Designing a minibinder against a GatB/YqeY domain-containing protein

The target was a GatB/YqeY domain-containing protein from a Leptospiraceae bacterium.

Target sequence: MGQLQDKIEADLRHALKNRLQQELATLRLLKSDLQYELTKDGSSEMDDEQVKVVLKRAVKKRRESIEQFEKAGKTEQAAQEQAELEIIERYLPAAVSAAEVERLVDEVCASVNPTGPSDMGKVMGAVMGKLKGQNVEGKLVKDLVQKKLQTL

Starting binder sequence: RVDYSNLSPDQLETLALTYRSMARVEYARSILTGAHDAARRYLRRLRDVIRRHPDPAQRAELQAQADRILR

Backbone model:
Amino acid sequence: MGQLQDKIEADLRHALKNRLQQELATLRLLKSDLQYELTKDGSSEMDDEQVKVVLKRAVKKRRESIEQFEKAGKTEQAAQEQAELEIIERYLPAAVSAAEVERLVDEVCASVNPTGPSDMGKVMGAVMGKLKGQNVEGKLVKDLVQKKLQTL
Amino acid sequence: RVDYSNLSPDQLETLALTYRSMARVEYARSILTGAHDAARRYLRRLRDVIRRHPDPAQRAELQAQADRILR
């Protein structure tokens, strides 16, 4: 059994004991998602990589909802989604900042020497390869690579 | 119709949280079009689960949450 699944279960027990209601609700839903994924694959246990897939999917769903609610001026709904997102993100590596992605894009471009936007696929592939296993939104990477290539 | 008759209170609460999450996702997805049919289907399921919960205080809390989703 992976360390992430053990930590989530321990934190669920802590939230129950200390009556942390929003955390408890979020972790119970997350545990249900993990159990569904386990039965779908026919596996008896999940390693940390399998847990991260479930966590990243949960994070992505909430980020999409936040975006839609903010566009519609639904600030309280967006804040509710953000609070749950922060609980889930505790189990992923720290999100890679835009500044860190920009530095990586600059480093990759120095190595690859792209000539412009036509090299998008080459640069994206190299950047995503260096970000393997890290918590980063694909749209952020895409936007920053595109911005960099437009300056060349 | 889903049969909830053999679910424990804990299982009912987990299922309610699942339907609440699904309703919120579908509401967000349809916020610009205003076509909330999918969100309303999950809300209906959520309300069905809530009615099965044996604890009146928990039913009231979950119902208050359900009522806020499309607000």

All structures and outcomes here came from computed predictions, and no affinity was measured.

The first variant carried L32Y, in the binder's first helix, where Leu32 only grazed the target's Gln68. With this mutation, the binder was expected to bind far less tightly. No reliable pose emerged, so the contacts could not explain why, although the larger, more polar tyrosine may have been hard to accommodate. The starting design remained the baseline.

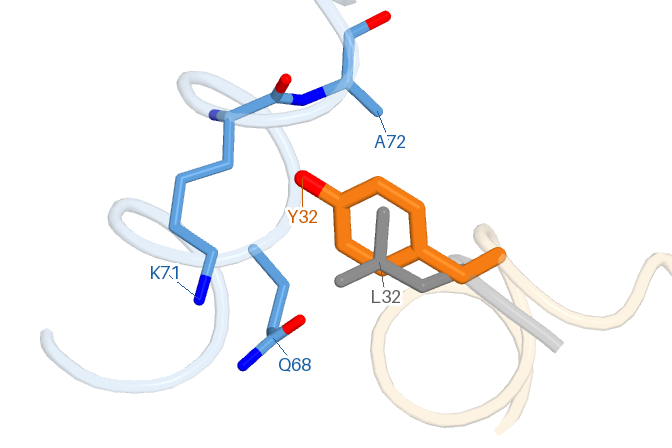
L32Y near the target's Gln68, Lys71 and Ala72, with the old side chain in gray, the new one in orange and target residues in blue. Throughout, dashed lines are the polar contacts of just the one model drawn; the text goes by what most predictions agree on, which may be fewer bonds.

One position earlier, I31V shortened a side chain that lay against the target's Gln68, Ala72 and Lys74. The predicted outcome for binding was an improvement. Valine kept the same partners, while contacts shifted farther along the helix. The binder's Thr14 now packed against the target's Ser32 and Gln35, and its Leu17 gained the target's Leu29 but lost Ala25. The binder's Asp10 and Glu13 lost their salt bridges to the target's Arg28. Removing a methyl group may have let the helix settle differently, with packing that outweighed those charge pairs. This variant became the baseline.

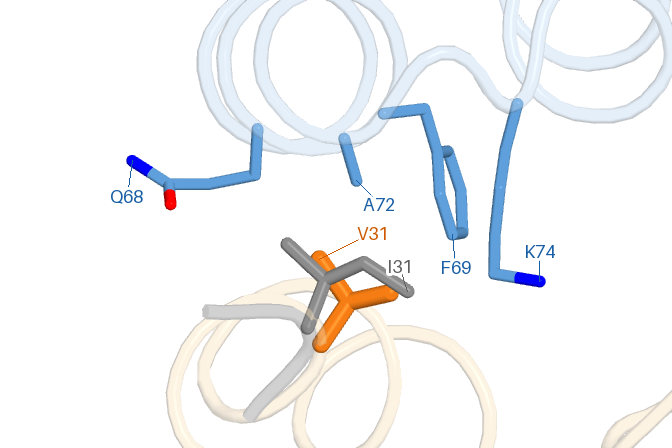
I31V beside the target's Gln68, Phe69, Ala72 and Lys74.

Next came V25F with A35K. Val25, in the first helix, rested on the target's Lys61, while Ala35, in a loop, had no steady target contact. For binding, the pair was predicted to be beneficial. Phe25 kept Lys61 and also reached the target's Glu64, and Lys35 found no lasting partner. Lysine and glutamate have hydrocarbon stems that an aromatic ring can cover, so Phe25 was the likelier contributor, though it was not tested alone. Both mutations were carried forward.

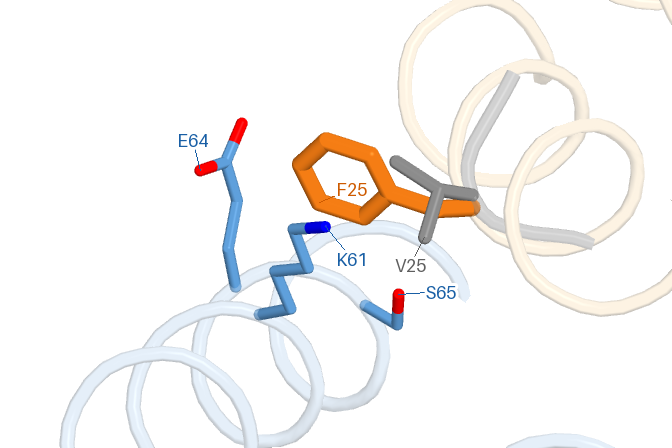
V25F beside the target's Lys61, Glu64 and Ser65.

R24I and A28F changed the same face of the first helix. Arg24 formed salt bridges with the target's Glu81 and Glu84, despite lying near the like charge of its Arg62, and Ala28 sat against the target's Ser65 and Phe69. The modelling suggested that the pair made the binder less potent at binding than the baseline. The pose changed, and neither new residue held a steady target contact. Isoleucine cannot form salt bridges, and phenylalanine may not have fitted in alanine's place, so either could have been responsible. The baseline was kept.

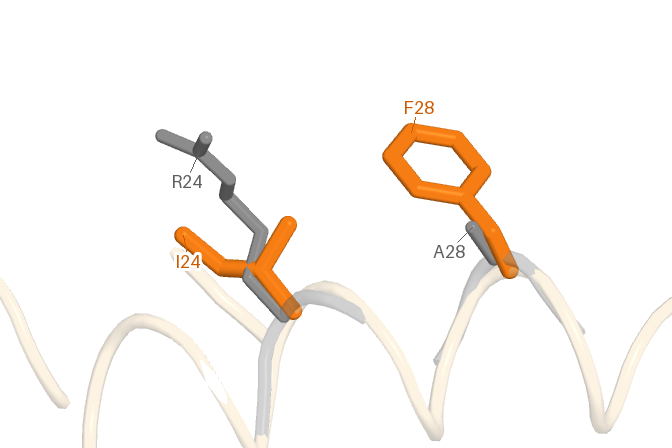
R24I and A28F, with the old binder laid onto the new pose and no target residue near enough to draw.

Another variant combined A28R with V31A. Ala28 contacted the target's Ser65 and Phe69, and Val31 its Gln68, Ala72 and Lys74. When these mutations were introduced, predicted binding was greatly weakened, and the model could not place the binder with confidence. A long, charged arginine may have crowded the site, alanine at 31 may have offered too little packing, or both. Neither was retained.

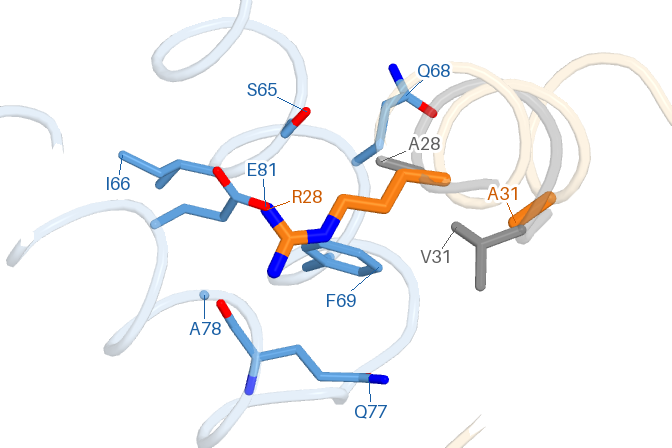
A28R and V31A laid onto the earlier design's pose, near target residues including Ser65, Gln68, Phe69 and Glu81.

T18V altered a first-helix threonine that leaned on the target's Tyr36. With this mutation, the binder was expected to bind more tightly. Val18 kept Tyr36 and added the target's Ser32, although the binder's Met22 lost its own contact with Tyr36. Valine has nearly the shape of threonine, with a methyl in place of the hydroxyl, so the gain suggested that this spot beside an aromatic ring preferred a nonpolar surface. Val18 joined the baseline.

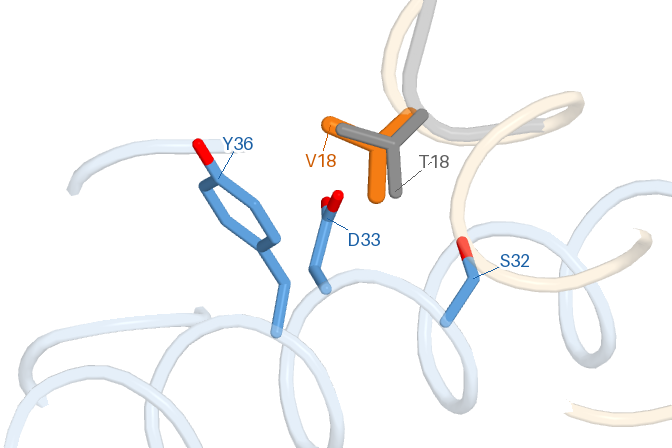
T18V beside the target's Ser32, Asp33 and Tyr36.

In the third helix, A57G replaced an alanine that had no steady contact with the target. The computed outcome was essentially no change in binding. Glycine made no contact either, and its usual cost to helix stability was not evident. Ala57 stayed.

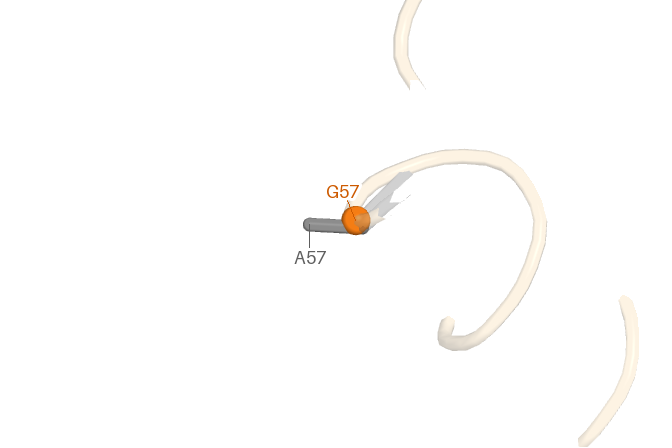
A57G, with no target residue close enough to show.

R51E reversed a charge in the second helix, where Arg51 did not engage the target. For binding, it was predicted to be neutral. Glu51 also lacked a target partner, which probably explained why the sign of the charge mattered little. The baseline was unchanged.

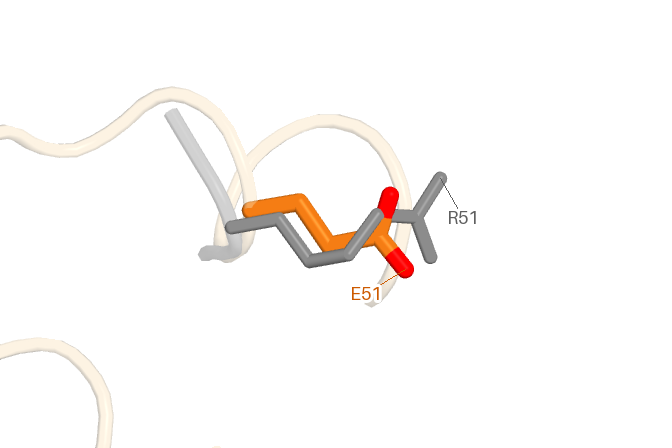
R51E, with no target residue within drawing range.

V18P and A28V were tried together. Val18 lay on the target's Ser32 and Tyr36, and Ala28 on its Ser65 and Phe69. The prediction was that they rendered the binder much less potent at binding than the baseline. No dependable pose was found. Proline lacks the backbone hydrogen that a helix needs for hydrogen bonding, and branched valine may have been too bulky at 28, but the two effects could not be separated. Both were dropped.

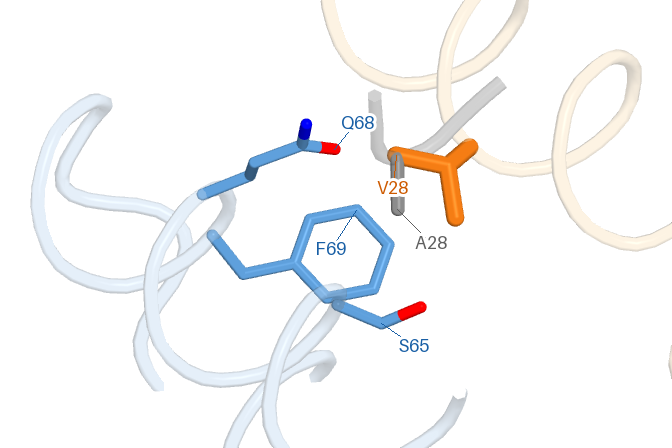
A28V near the target's Ser65, Gln68 and Phe69.

The following variant paired R20Y with Q58M. In the baseline, Arg20 of the first helix merely brushed the target's Leu29, and Gln58 of the third helix had no steady target contact. When both were introduced, predicted binding was improved. Tyr20 packed against Leu29, while Met58 stayed out of the interface. An aromatic ring plausibly suited the nonpolar leucine better than a charged side chain had, though a contribution from Met58 could not be excluded. Both entered the baseline.

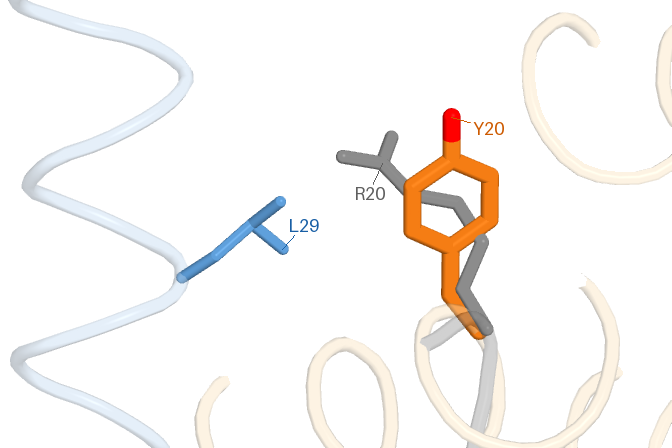
R20Y beside the target's Leu29.

M22Q put a polar amide at a first-helix position where methionine made only slight contact with the target's Lys61. With it, the binder was expected to bind about as tightly as before. Gln22 formed a hydrogen bond to Lys61, but such a bond competes with water and may have brought little net gain. Met22 was kept.

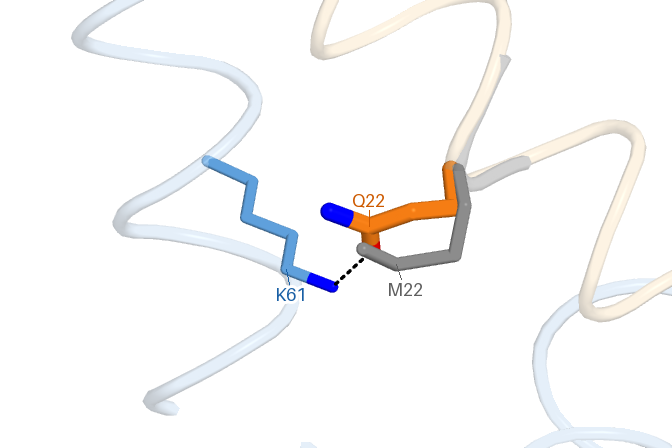
M22Q beside the target's Lys61.

L43A trimmed a second-helix leucine that had no steady target contact. The predicted outcome for binding was a decline. Ala43 did not contact the target either, so the interface contacts offered no explanation. The leucine may have helped hold the binder's own helices together, and it was retained.

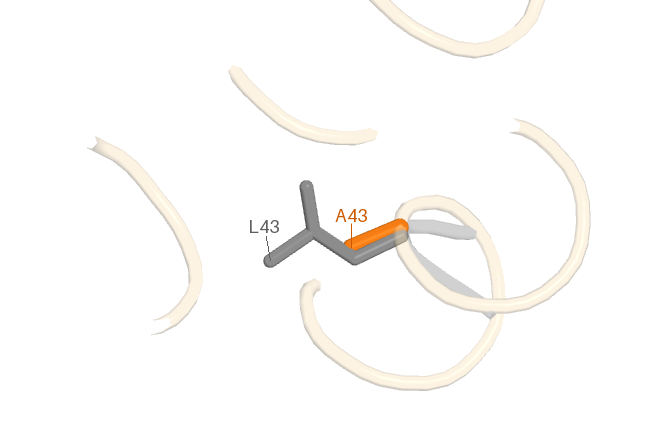
L43A, with no target residue near enough to appear.

T33S removed a methyl group at the end of the first helix, where Thr33 had no stable target partner. For binding, the mutation was computed to be neutral. Ser33 likewise made no contact, suggesting that the methyl was dispensable. The baseline stood.

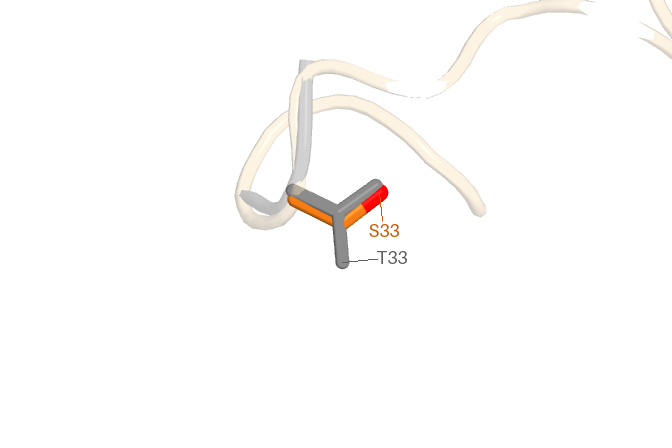
T33S, with no target residue close enough to draw.

N6H was then combined with M22Q. Asn6, in a loop, had no steady target contact, and Met22 grazed the target's Lys61. In the model, the pair left the binder about as potent at binding as the baseline. Neither new residue held a contact, and the absence of the Gln22 hydrogen bond suggested that it was marginal. The pair was not adopted.

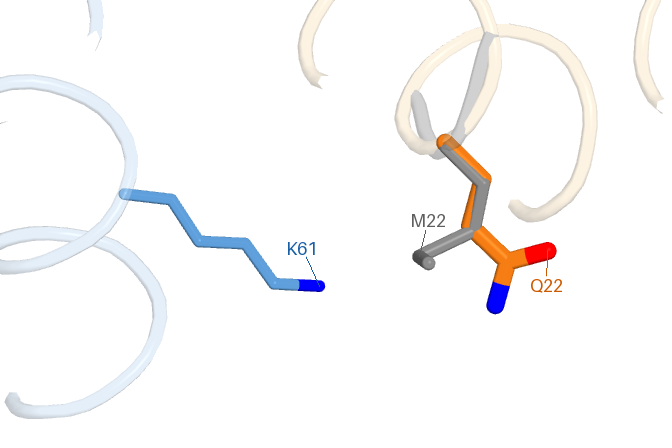
M22Q near the target's Lys61, in the variant also carrying N6H.

N6H was also tested alone, replacing the same noncontacting loop asparagine. When it was introduced, predicted binding was essentially unchanged. His6 again made no steady contact, so the previous result was unlikely to have hidden two opposing effects. Asn6 remained.

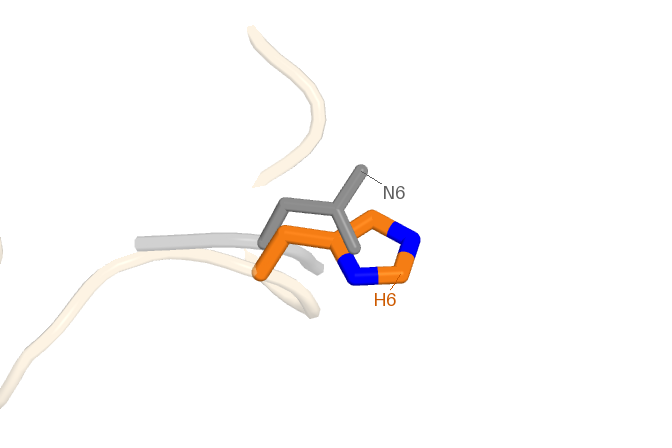
N6H, with no target residue in drawing range.

F25L and A28G each made a first-helix side chain smaller. Phe25 covered the target's Lys61 and Glu64, and Ala28 met its Ser65 and Phe69. With these mutations, the binder was expected to bind less tightly. Leu25 kept only Lys61, and Gly28 just skimmed the target's Gln68 and Phe69. Packing thinned at both positions, and glycine may also have loosened the helix, so neither mutation could be singled out. The baseline was kept.

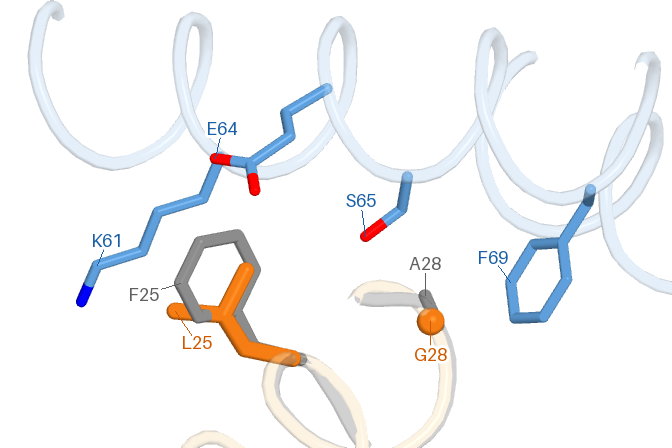
F25L and A28G beside the target's Lys61, Glu64, Ser65 and Phe69.

P9A was paired with M22Q. Pro9, at the start of the first helix, did not engage the target, and Met22 lightly touched the target's Lys61. The predicted outcome was no real change in binding. Ala9 made no contact, and the hydrogen bond from Gln22 to Lys61 reappeared, again without evident benefit. Neither was carried forward.

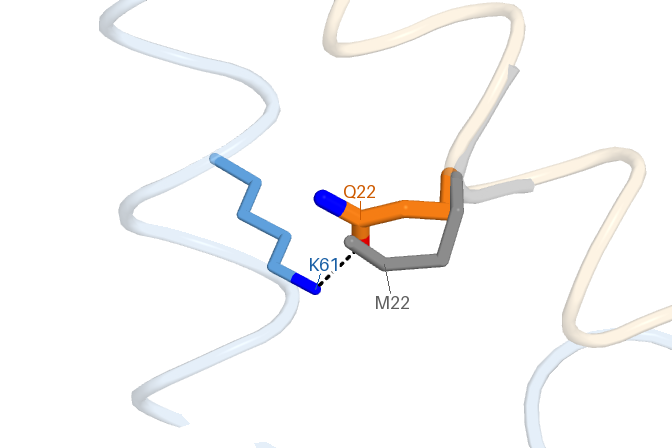
M22Q near the target's Lys61, in the variant also carrying P9A.

Q11E added a negative charge to the first helix, where Gln11 had no steady target contact. For binding, it was predicted to be neutral. Glu11 found no partner on the target, so the charge presumably had little to act on. Gln11 stayed.

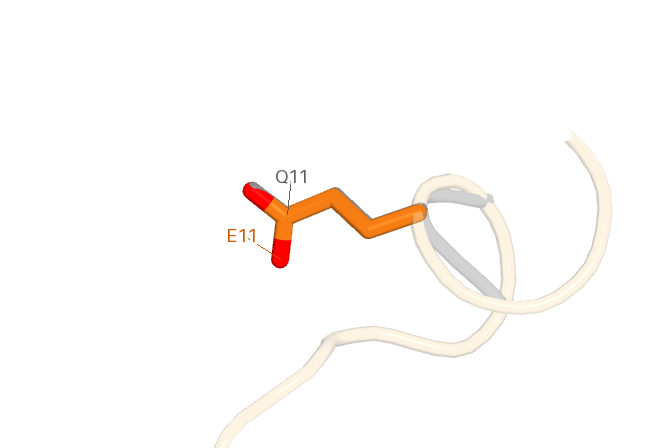
Q11E, with no target residue near enough to show.

Q63I and R68S changed third-helix residues, neither of which contacted the target steadily. The calculation suggested that they left the binder roughly as potent at binding as the baseline. Ile63 and Ser68 also stayed out of the interface, which likely accounted for the result. They were not retained.

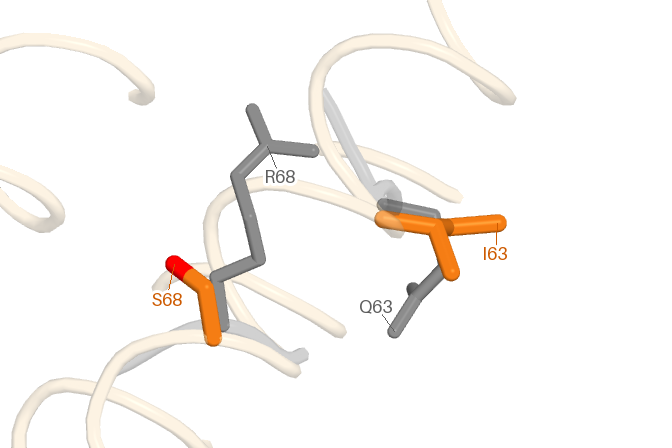
Q63I and R68S, with no target residue close enough to appear.

The best design overall carried T18V, R20Y, V25F, I31V, A35K and Q58M. It was predicted to bind far better than the starting design, with a confidently modelled interface.

Final binder sequence: RVDYSNLSPDQLETLALVYYSMARFEYARSVLTGKHDAARRYLRRLRDVIRRHPDPAMRAELQAQADRILR

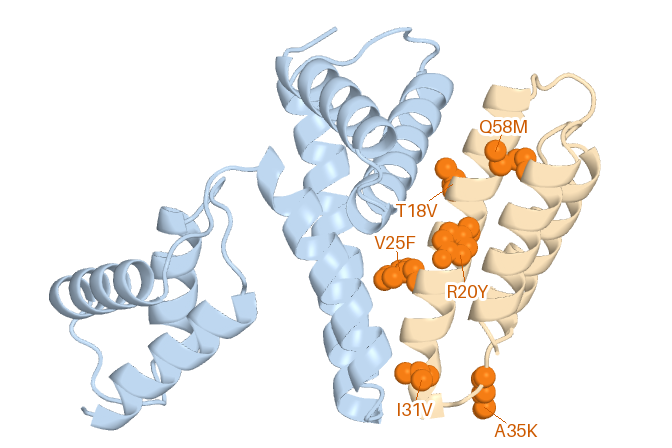
The whole final complex, with the target in pale blue, the binder in pale orange and side chains that differ from the start as orange spheres.

The predictions favored an interface carried by the binder's first helix. At one end, they favored nonpolar valine at 18 against the target's Ser32 and Tyr36 and, less certainly, an aromatic residue at 20 against its Leu29. The binder's Leu15 and Leu17 added packing, and its Thr14 hydrogen bonded to the target's Gln35. In the middle, the preferred design had phenylalanine at 25 over the target's Lys61 and Glu64, with Arg24 pairing with the target's Glu81 and Glu84, and Arg29 with its Glu64. At the other end, the binder's Tyr27, Ala28 and Val31 gathered around the target's Phe69, with valine preferred to isoleucine at 31, while Leu32 lay against the target's Lys71 and Ala72.

The predictions argued against tyrosine at binder position 32 and against trimming Leu43. They also favored keeping alanine at 28, since every variant with a larger or smaller residue there fared worse, although each carried a second mutation. With the same caveat, they discouraged proline at 18, loss of the charge at 24, and shrinking 25 to leucine or 31 to alanine. Glutamine at 22 and most changes away from the interface brought no predicted gain.